Tuning a minibinder against an ArsR-type helix-turn-helix protein

A tryptophan, the only one in the target's sequence, sits on a strand in a binding site lined with both greasy and charged side chains. The target is a bacterial HTH arsR-type domain-containing protein, and the binder is a three-helix minibinder of 76 residues. Every structure and outcome here is a computed prediction, with no binding experiment behind it.

Target sequence: MKTLTIGIMSQDKIRERVLAIAKGDITPVENEPKIWFTSMRSLAEVLSDENRALLKVIFEQNPQSISSLAAMTGRKSSNLSRTLKTMSNYGIVEMRRENHHVRPIARATDFQILAA

Starting design: KQYFIRQFEKISSRFWRYKNSIKSVEKAIKELKQLLLDFVKYIDDNGDNSDQSHETLAQMASLLYKMKAQLKKLLQ

This is the structural model for those sequences.
């Protein structure tokens, strides 16, 4: 349950799968990957060594804001915001609003890749 | 095309903010399903084969699975 399963799906297959999901024709199976990338390149960009280390910092240090995370990691806030937003679009990071701050929450830190 | 990306990001943000509300999660699922259908139609109508568009679809599908799993948890 702490490990997230990631799948790679070609552009044509992702389009077909998206249509089936929207129509209700496909129900998720428990062992099926829950996160999809269209290529190994896009996966490596999102889940690089640096970004996986970032997820561990978030999980272990519980930063209260993106600015706090920037101070902890030495990365620019703007680059962090972009990276975290992308990861949240995949469901890897939760971006929790607390009053006037956005607190990132790591939803996964370990990954299993199923490549066909 | 930027319209679909902006709408997706709005839906994503609202989902995470209100993920513990059954009503809010149901609304997010409905909105994302419709946005997916509209975006696929846009891609088809414009012959858009870009990596950005297909990666956005992958993100939408991934988040929709997360939303459905969250709803299932809330209904238990």
């Amino acid at each position: 349950m702490k490990t997230l399963t990631i799948g790679i799906m070609s552009q044509d297959k992702i389009r077909e799968r998206v249509l089936a999901i929207a129509k209700g024709d496909i129900t998720p199976v428990e062992n099926e990957p829950k996160i999809w990338f269209t290529s190994m390149r896009s996966l490596a960009e999102v889940l690089s060594d640096e970004n996986r280390a970032l997820l561990k910092v978030i999980f272990e240090q519980n930063p209260q804001s993106i600015s706090s995370l920037a101070a902890m990691t030495g990365r620019k806030s703007s680059n962090l915001s972009r990276t975290l937003k992308t990861m949240s679009n995949y469901g890897i990071v939760e971006m929790r609003r607390e009053n006037h701050h956005v607190r990132p929450i790591a939803r996964a830190t370990d990954f299993q890749i199923l490549a066909a | 095309k930027q319209y679909f990306i902006r709408q997706f990001e709005k839906i994503s943000s609202r989902f995470w903010r209100y993920k513990n509300s059954i009503k809010s999660v149901e609304k997010a699922i409905k909105e994302l399903k419709q946005l997916l259908l509209d975006f696929v139609k846009y891609i088809d109508d414009n012959g858009d084969n870009s990596d950005q568009s297909h990666e956005t679809l992958a993100q939408m599908a991934s988040l929709l699975y997360k939303m459905k799993a969250q709803l299932k948890k809330l209904l238990q």

Each trial edits the binder and is compared with the best design so far.

Trial 1. True or false: K72→R strengthens binding? Prediction: false; binding is essentially unchanged. Neither lysine nor arginine keeps a lasting contact with the target from this spot on helix 3, so trading one positive charge for another has little to act on. The starting design stays.

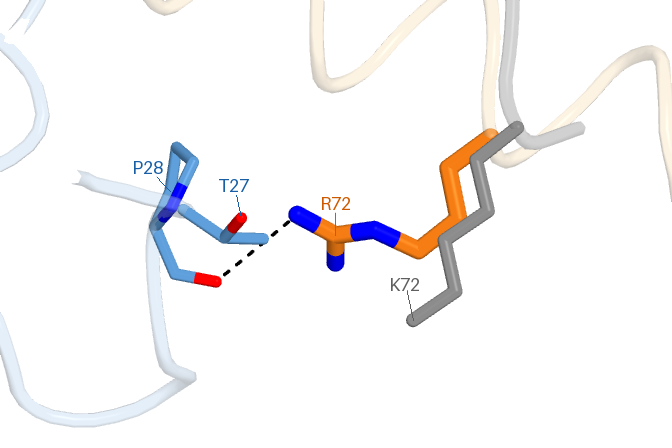
K72→R near target T27 and P28, with the old side chain in gray, the new one in orange and target residues in blue. Here and below, any dashes link polar atoms that lie close in one sampled model; the description keeps to bonds found in a majority of the models.

Trial 2. In which direction does E9→S shift affinity? Prediction: upward. The glutamate on helix 1 simply rests against target K85, whereas serine hydrogen-bonds to that lysine through both side chain and backbone. Binder W16 also picks up target V93. A short polar residue may let K85 come closer to the helix. The edit is kept.

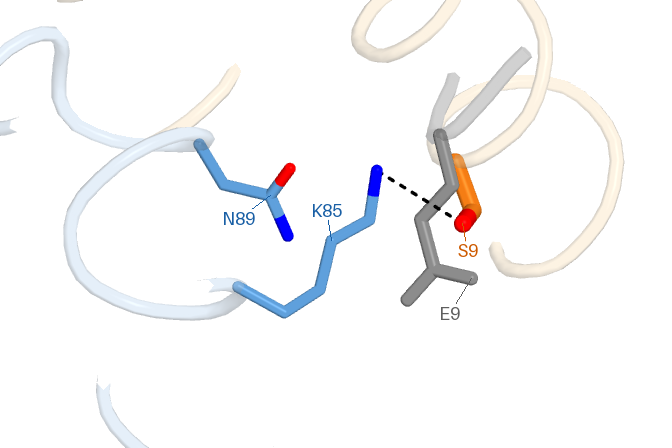
E9→S beside target K85 and N89.

Trial 3. Are D51→F and E55→F together enhancing, neutral or detrimental? Prediction: strongly detrimental. Beforehand, these helix 3 acids face polar groups, with D51 grazing target Q11 and E55 lying against target S42. With two phenylalanines, the binder cannot be placed reliably, so there are no new contacts to read. Bulky rings plausibly suit this patch poorly, and the pair is dropped.

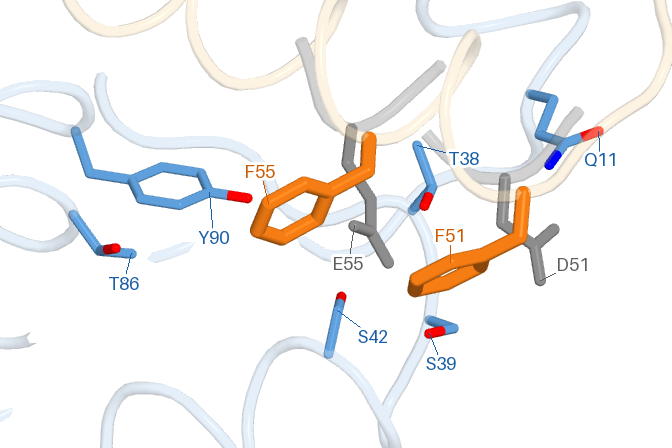
D51→F and E55→F with target Q11, T38, S42 and Y90.

Trial 4. How does K66→Q change affinity? Prediction: it probably raises it. The lysine on helix 3 holds its positive charge close to target R107. Neutral glutamine removes that likely repulsion and hydrogen-bonds to the backbone of target K34. Binder E55 also gains hydrogen bonds to target T38, though binder H54 loses one to target Q11. Q66 carries forward.

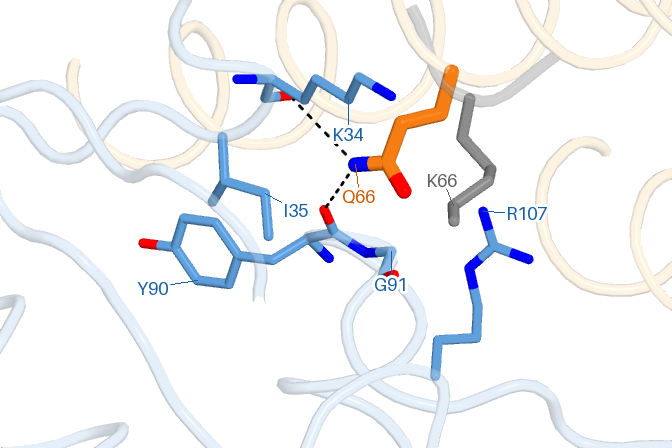
K66→Q among target K34, Y90 and R107.

Trial 5. With S9 and Q66 in place, how does K72→R alter recognition of the target? Prediction: recognition is about the same. Either side chain only brushes P28 in a target loop, and binder K68 loses its contact with that proline at no evident cost. K72 stays.

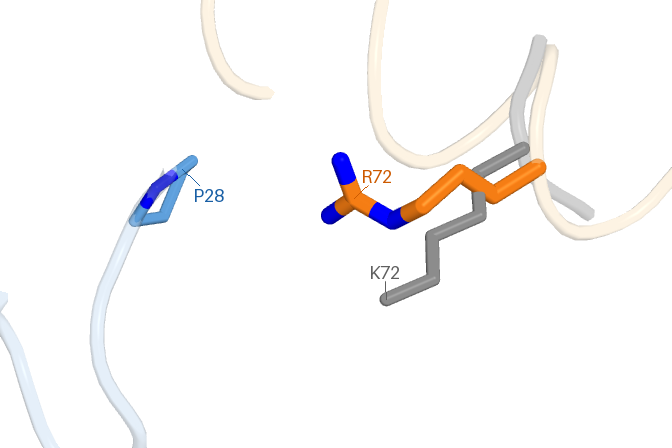
K72→R next to target P28.

Trial 6. True or false: L36→V with L64→F strengthens binding? Prediction: true, binding improves. On helix 2, valine keeps leucine's contact with target V18 and adds target A22. On helix 3, phenylalanine stays against target I21 and also reaches A22. The fit along this hydrophobic target helix seems better, although this trial cannot divide the credit. Both edits go forward.

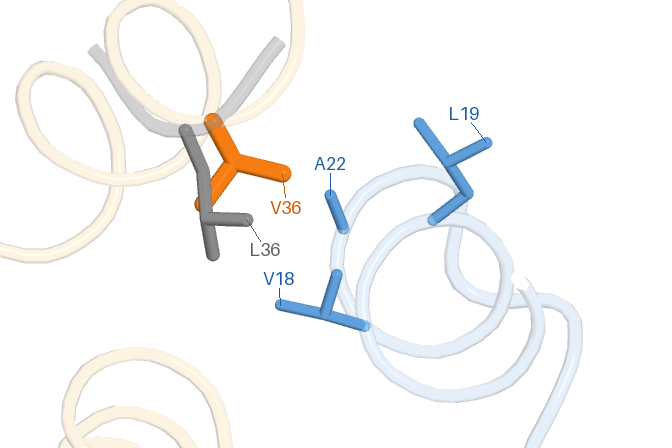
L36→V facing target V18, L19 and A22.

Trial 7. Which way do S13→K and H54→Q move affinity? Prediction: downward. On helix 1, S13 hydrogen-bonds to target K85, and lysine replaces that bond with a like charge. Binder S9 and S12 each lose a hydrogen bond too. On helix 3, Q54 keeps histidine's contact with target Q11 and adds a hydrogen bond, so suspicion falls on K13, though it is not tested alone. Neither edit is kept.

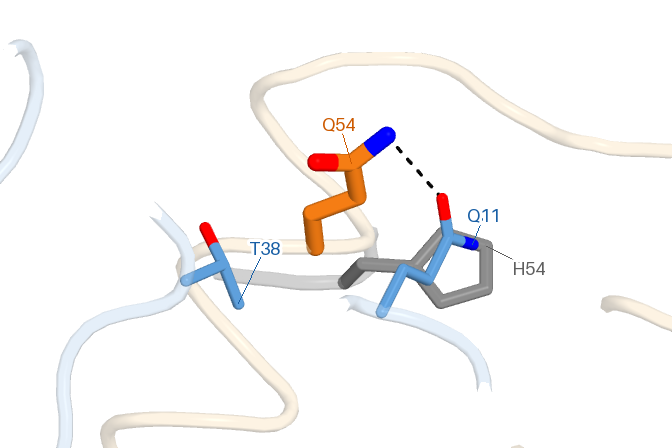
H54→Q with target Q11 and T38.

Trial 8. Is F64→L enhancing, neutral or detrimental? Prediction: enhancing. Back on helix 3, leucine touches target I21 and A22 just as the ring does. The smaller side chain may let its neighbours settle, since binder Y65 gains a hydrogen bond to the backbone of target V29 and binder K68 meets target I21 and P28. Leucine is kept, which points to L36→V as the useful half of trial 6.

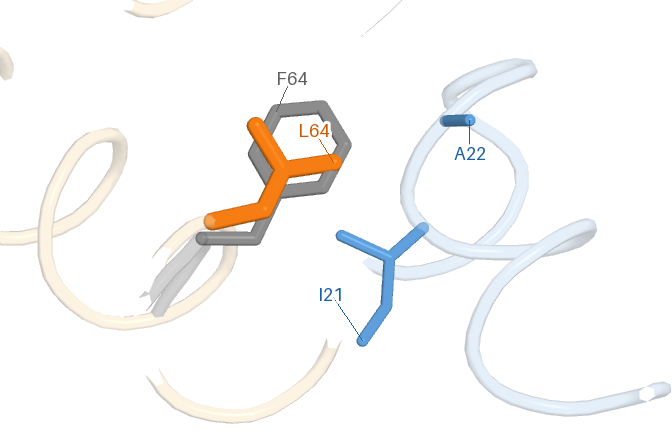
F64→L against target I21 and A22.

Trial 9. How do S9→E and K72→R change affinity? Prediction: they probably lower it. Glutamate forms a salt bridge with target K85, and arginine hydrogen-bonds to the backbone of target P28. Attractive as those look, K85 loses its hydrogen bonds to binder S9 and S13, which may be the greater cost. The pair is set aside.

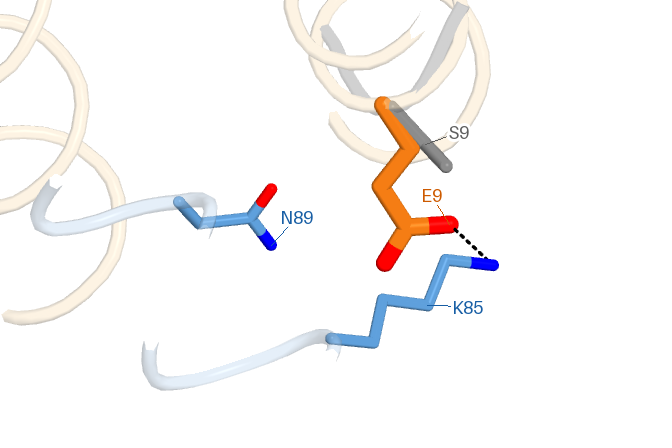
S9→E near target K85 and N89.

Trial 10. How does S9→E alone alter recognition? Prediction: recognition worsens. Serine's hydrogen bonds to target K85 give way to simple contact, reversing trial 2. Glutamate can therefore hurt without R72, and an opposite charge is not automatically the best partner for a lysine. S9 stays.

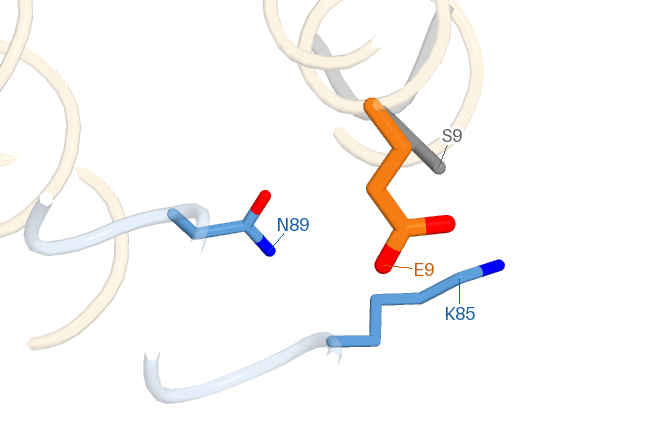
S9→E with target K85 and N89.

Trial 11. True or false: D44→P with L57→F tightens binding? Prediction: false; binding gets much weaker. Proline removes the salt bridge from helix 2 to target R15 and, lacking a backbone NH, may distort that helix. On helix 3, F57 keeps leucine's contact with R15 and adds target V18, while several helix 1 hydrogen bonds disappear. Proline is the likelier culprit, but the edits are not separated, and both are dropped.

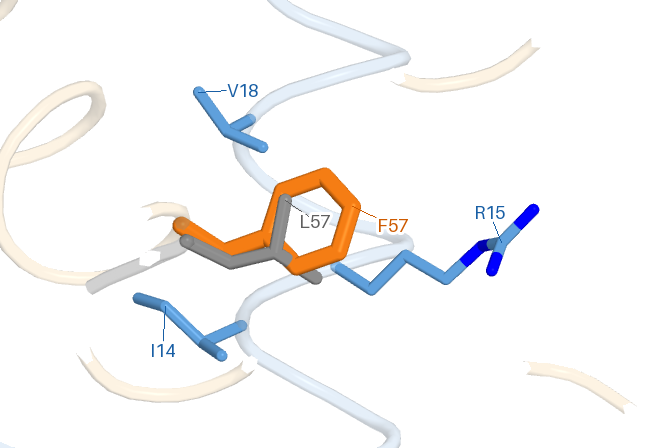
L57→F beside target I14, R15 and V18.

Trial 12. In which direction does S12→N shift affinity? Prediction: sharply downward. The serine on helix 1 hydrogen-bonds to target N89, while asparagine bonds to target S88 instead. Binder W16 loses its own bond to the S88 backbone, and binder S9 and S13 each lose one to target K85. The larger side chain may nudge the helix out of position. S12 remains.

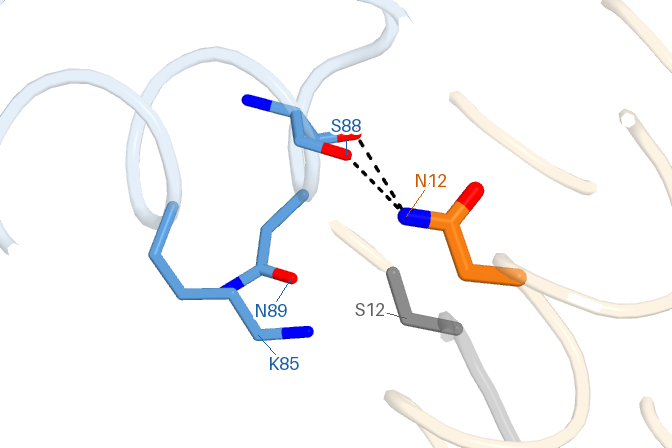
S12→N with target K85, S88 and N89.

Trial 13. Would you class V40→L as enhancing, neutral or detrimental? Prediction: neutral. From helix 2, both side chains lean on target R15 and L19. There appears to be room for the extra carbon but no new partner for it, and the gains and losses elsewhere seem to cancel. V40 stays.

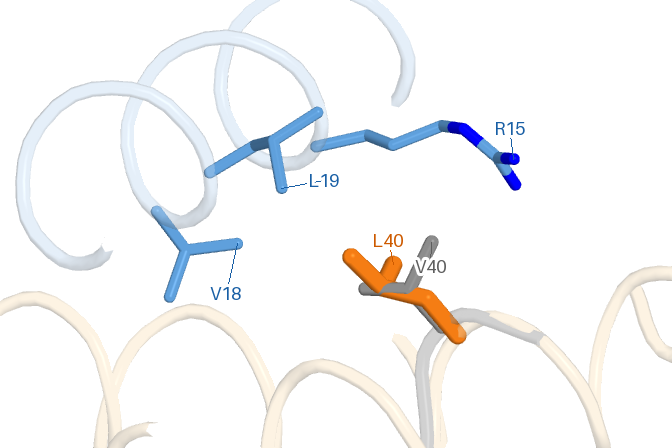
V40→L against target R15, V18 and L19.

Trial 14. What do Y65→F and K68→D do to affinity? Prediction: they probably lower it a great deal. Both sit on helix 3. Phenylalanine still nestles among target I21, P28 and K34, but without the hydroxyl it loses the hydrogen bonds to target E32 and the V29 backbone. Aspartate keeps lysine's contact with P28 but loses its hold on I21, including a backbone hydrogen bond. Either loss could matter, and neither edit is kept.

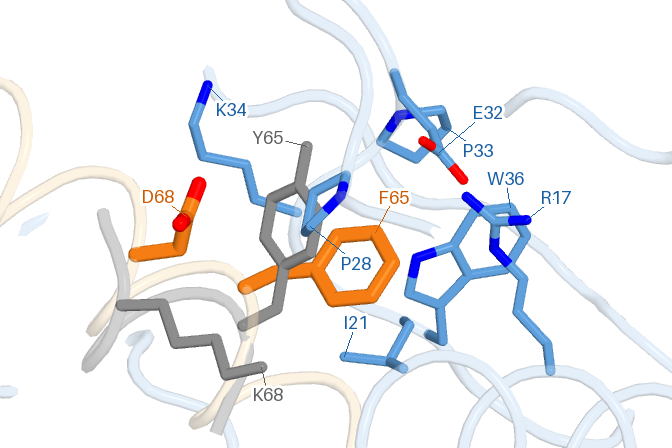
Y65→F and K68→D among target R17, I21, P28, E32 and K34.

Trial 15. How do Q59→M, A61→L and K68→Q, all on helix 3, alter recognition? Prediction: recognition improves. Where A61 touches only target V18, leucine also reaches target I14, R17 and W36. M59 stays against target N89 and Y90 without glutamine's hydrogen bond, and Q68 keeps target P28 while trading I21 for T27. Fuller hydrophobic packing may outweigh the hydrogen bonds lost here and on helix 1, although no single edit can claim the gain. All three are kept.

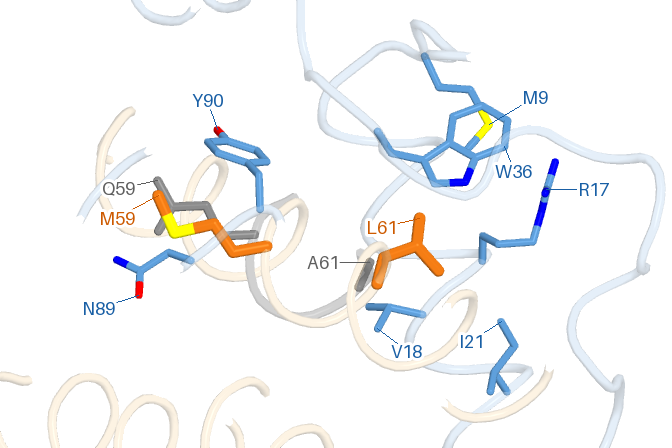
A61→L and Q59→M with target R17, V18, W36, N89 and Y90.

Trial 16. True or false: W16→Y strengthens binding? Prediction: false; binding hardly changes. Both rings lie against target R107 from helix 1, and tyrosine's added hydrogen bond to it brings no clear benefit. A flat aromatic face may be enough here. W16 stays.

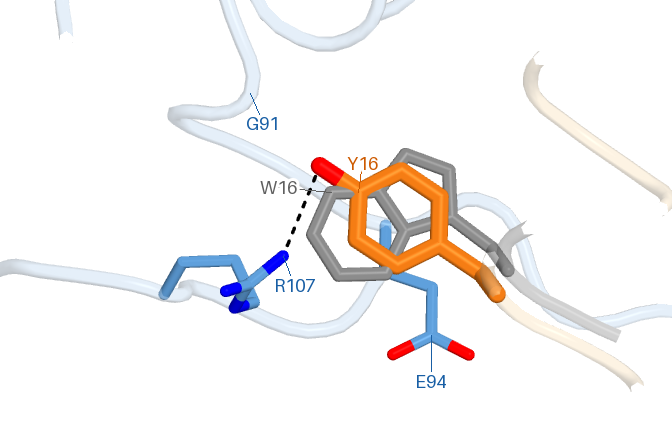
W16→Y near target G91, E94 and R107.

Trial 17. Which way does L61→K move affinity? Prediction: steeply downward. Lysine still touches target I14, V18 and W36, but loses target R17, as does binder Y65. Burying a positive charge among greasy side chains, close to an arginine, is probably costly. L61 is retained.

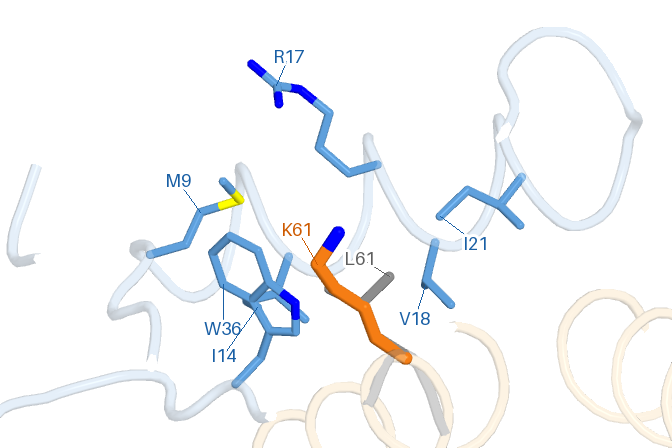
L61→K among target I14, R17, V18 and W36.

The best design overall comes from trial 15, and its predicted binding is far better than that of the starting design. It carries E9→S, L36→V, Q59→M, A61→L, K66→Q and K68→Q, and its interface is modelled with confidence.

Final design: KQYFIRQFSKISSRFWRYKNSIKSVEKAIKELKQLVLDFVKYIDDNGDNSDQSHETLAMMLSLLYQMQAQLKKLLQ

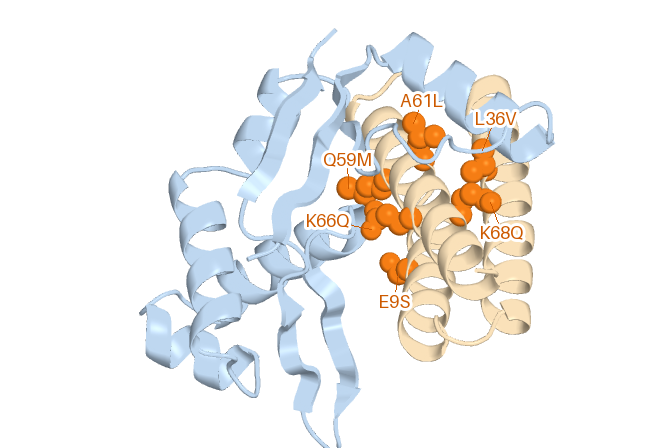
The whole final complex, with the target in pale blue, the binder in pale orange and side chains that differ from the start as orange spheres.

So what does this target want from a binder? The predictions favor a hydrophobic centre of aliphatic side chains: leucine at binder position 61 against target I14, V18 and W36, valine at 36 against target V18 and A22, and leucine over phenylalanine at 64 against target I21. Binder M59 and Q68 fit alongside, though they are tested only together with L61.

Around that centre, they favor serine at binder position 9 for target K85, small serines at 12 and 13, and neutral glutamine at 66 for the target backbone. Binder Y65, hydrogen-bonded to target R17 and E32, and binder D44, paired with target R15, also look worth keeping, on the evidence of combined edits. Binder positions 16, 40 and 72 tolerate the conservative swaps tried.

The predictions argue against lysine at binder positions 61 and 66, glutamate at 9 and asparagine at 12. With less certainty about individual blame, they also discourage lysine at 13, proline at 44, aspartate at 68, loss of the hydroxyl at 65, and phenylalanines at 51 and 55, where the binder faces a polar stretch of the target.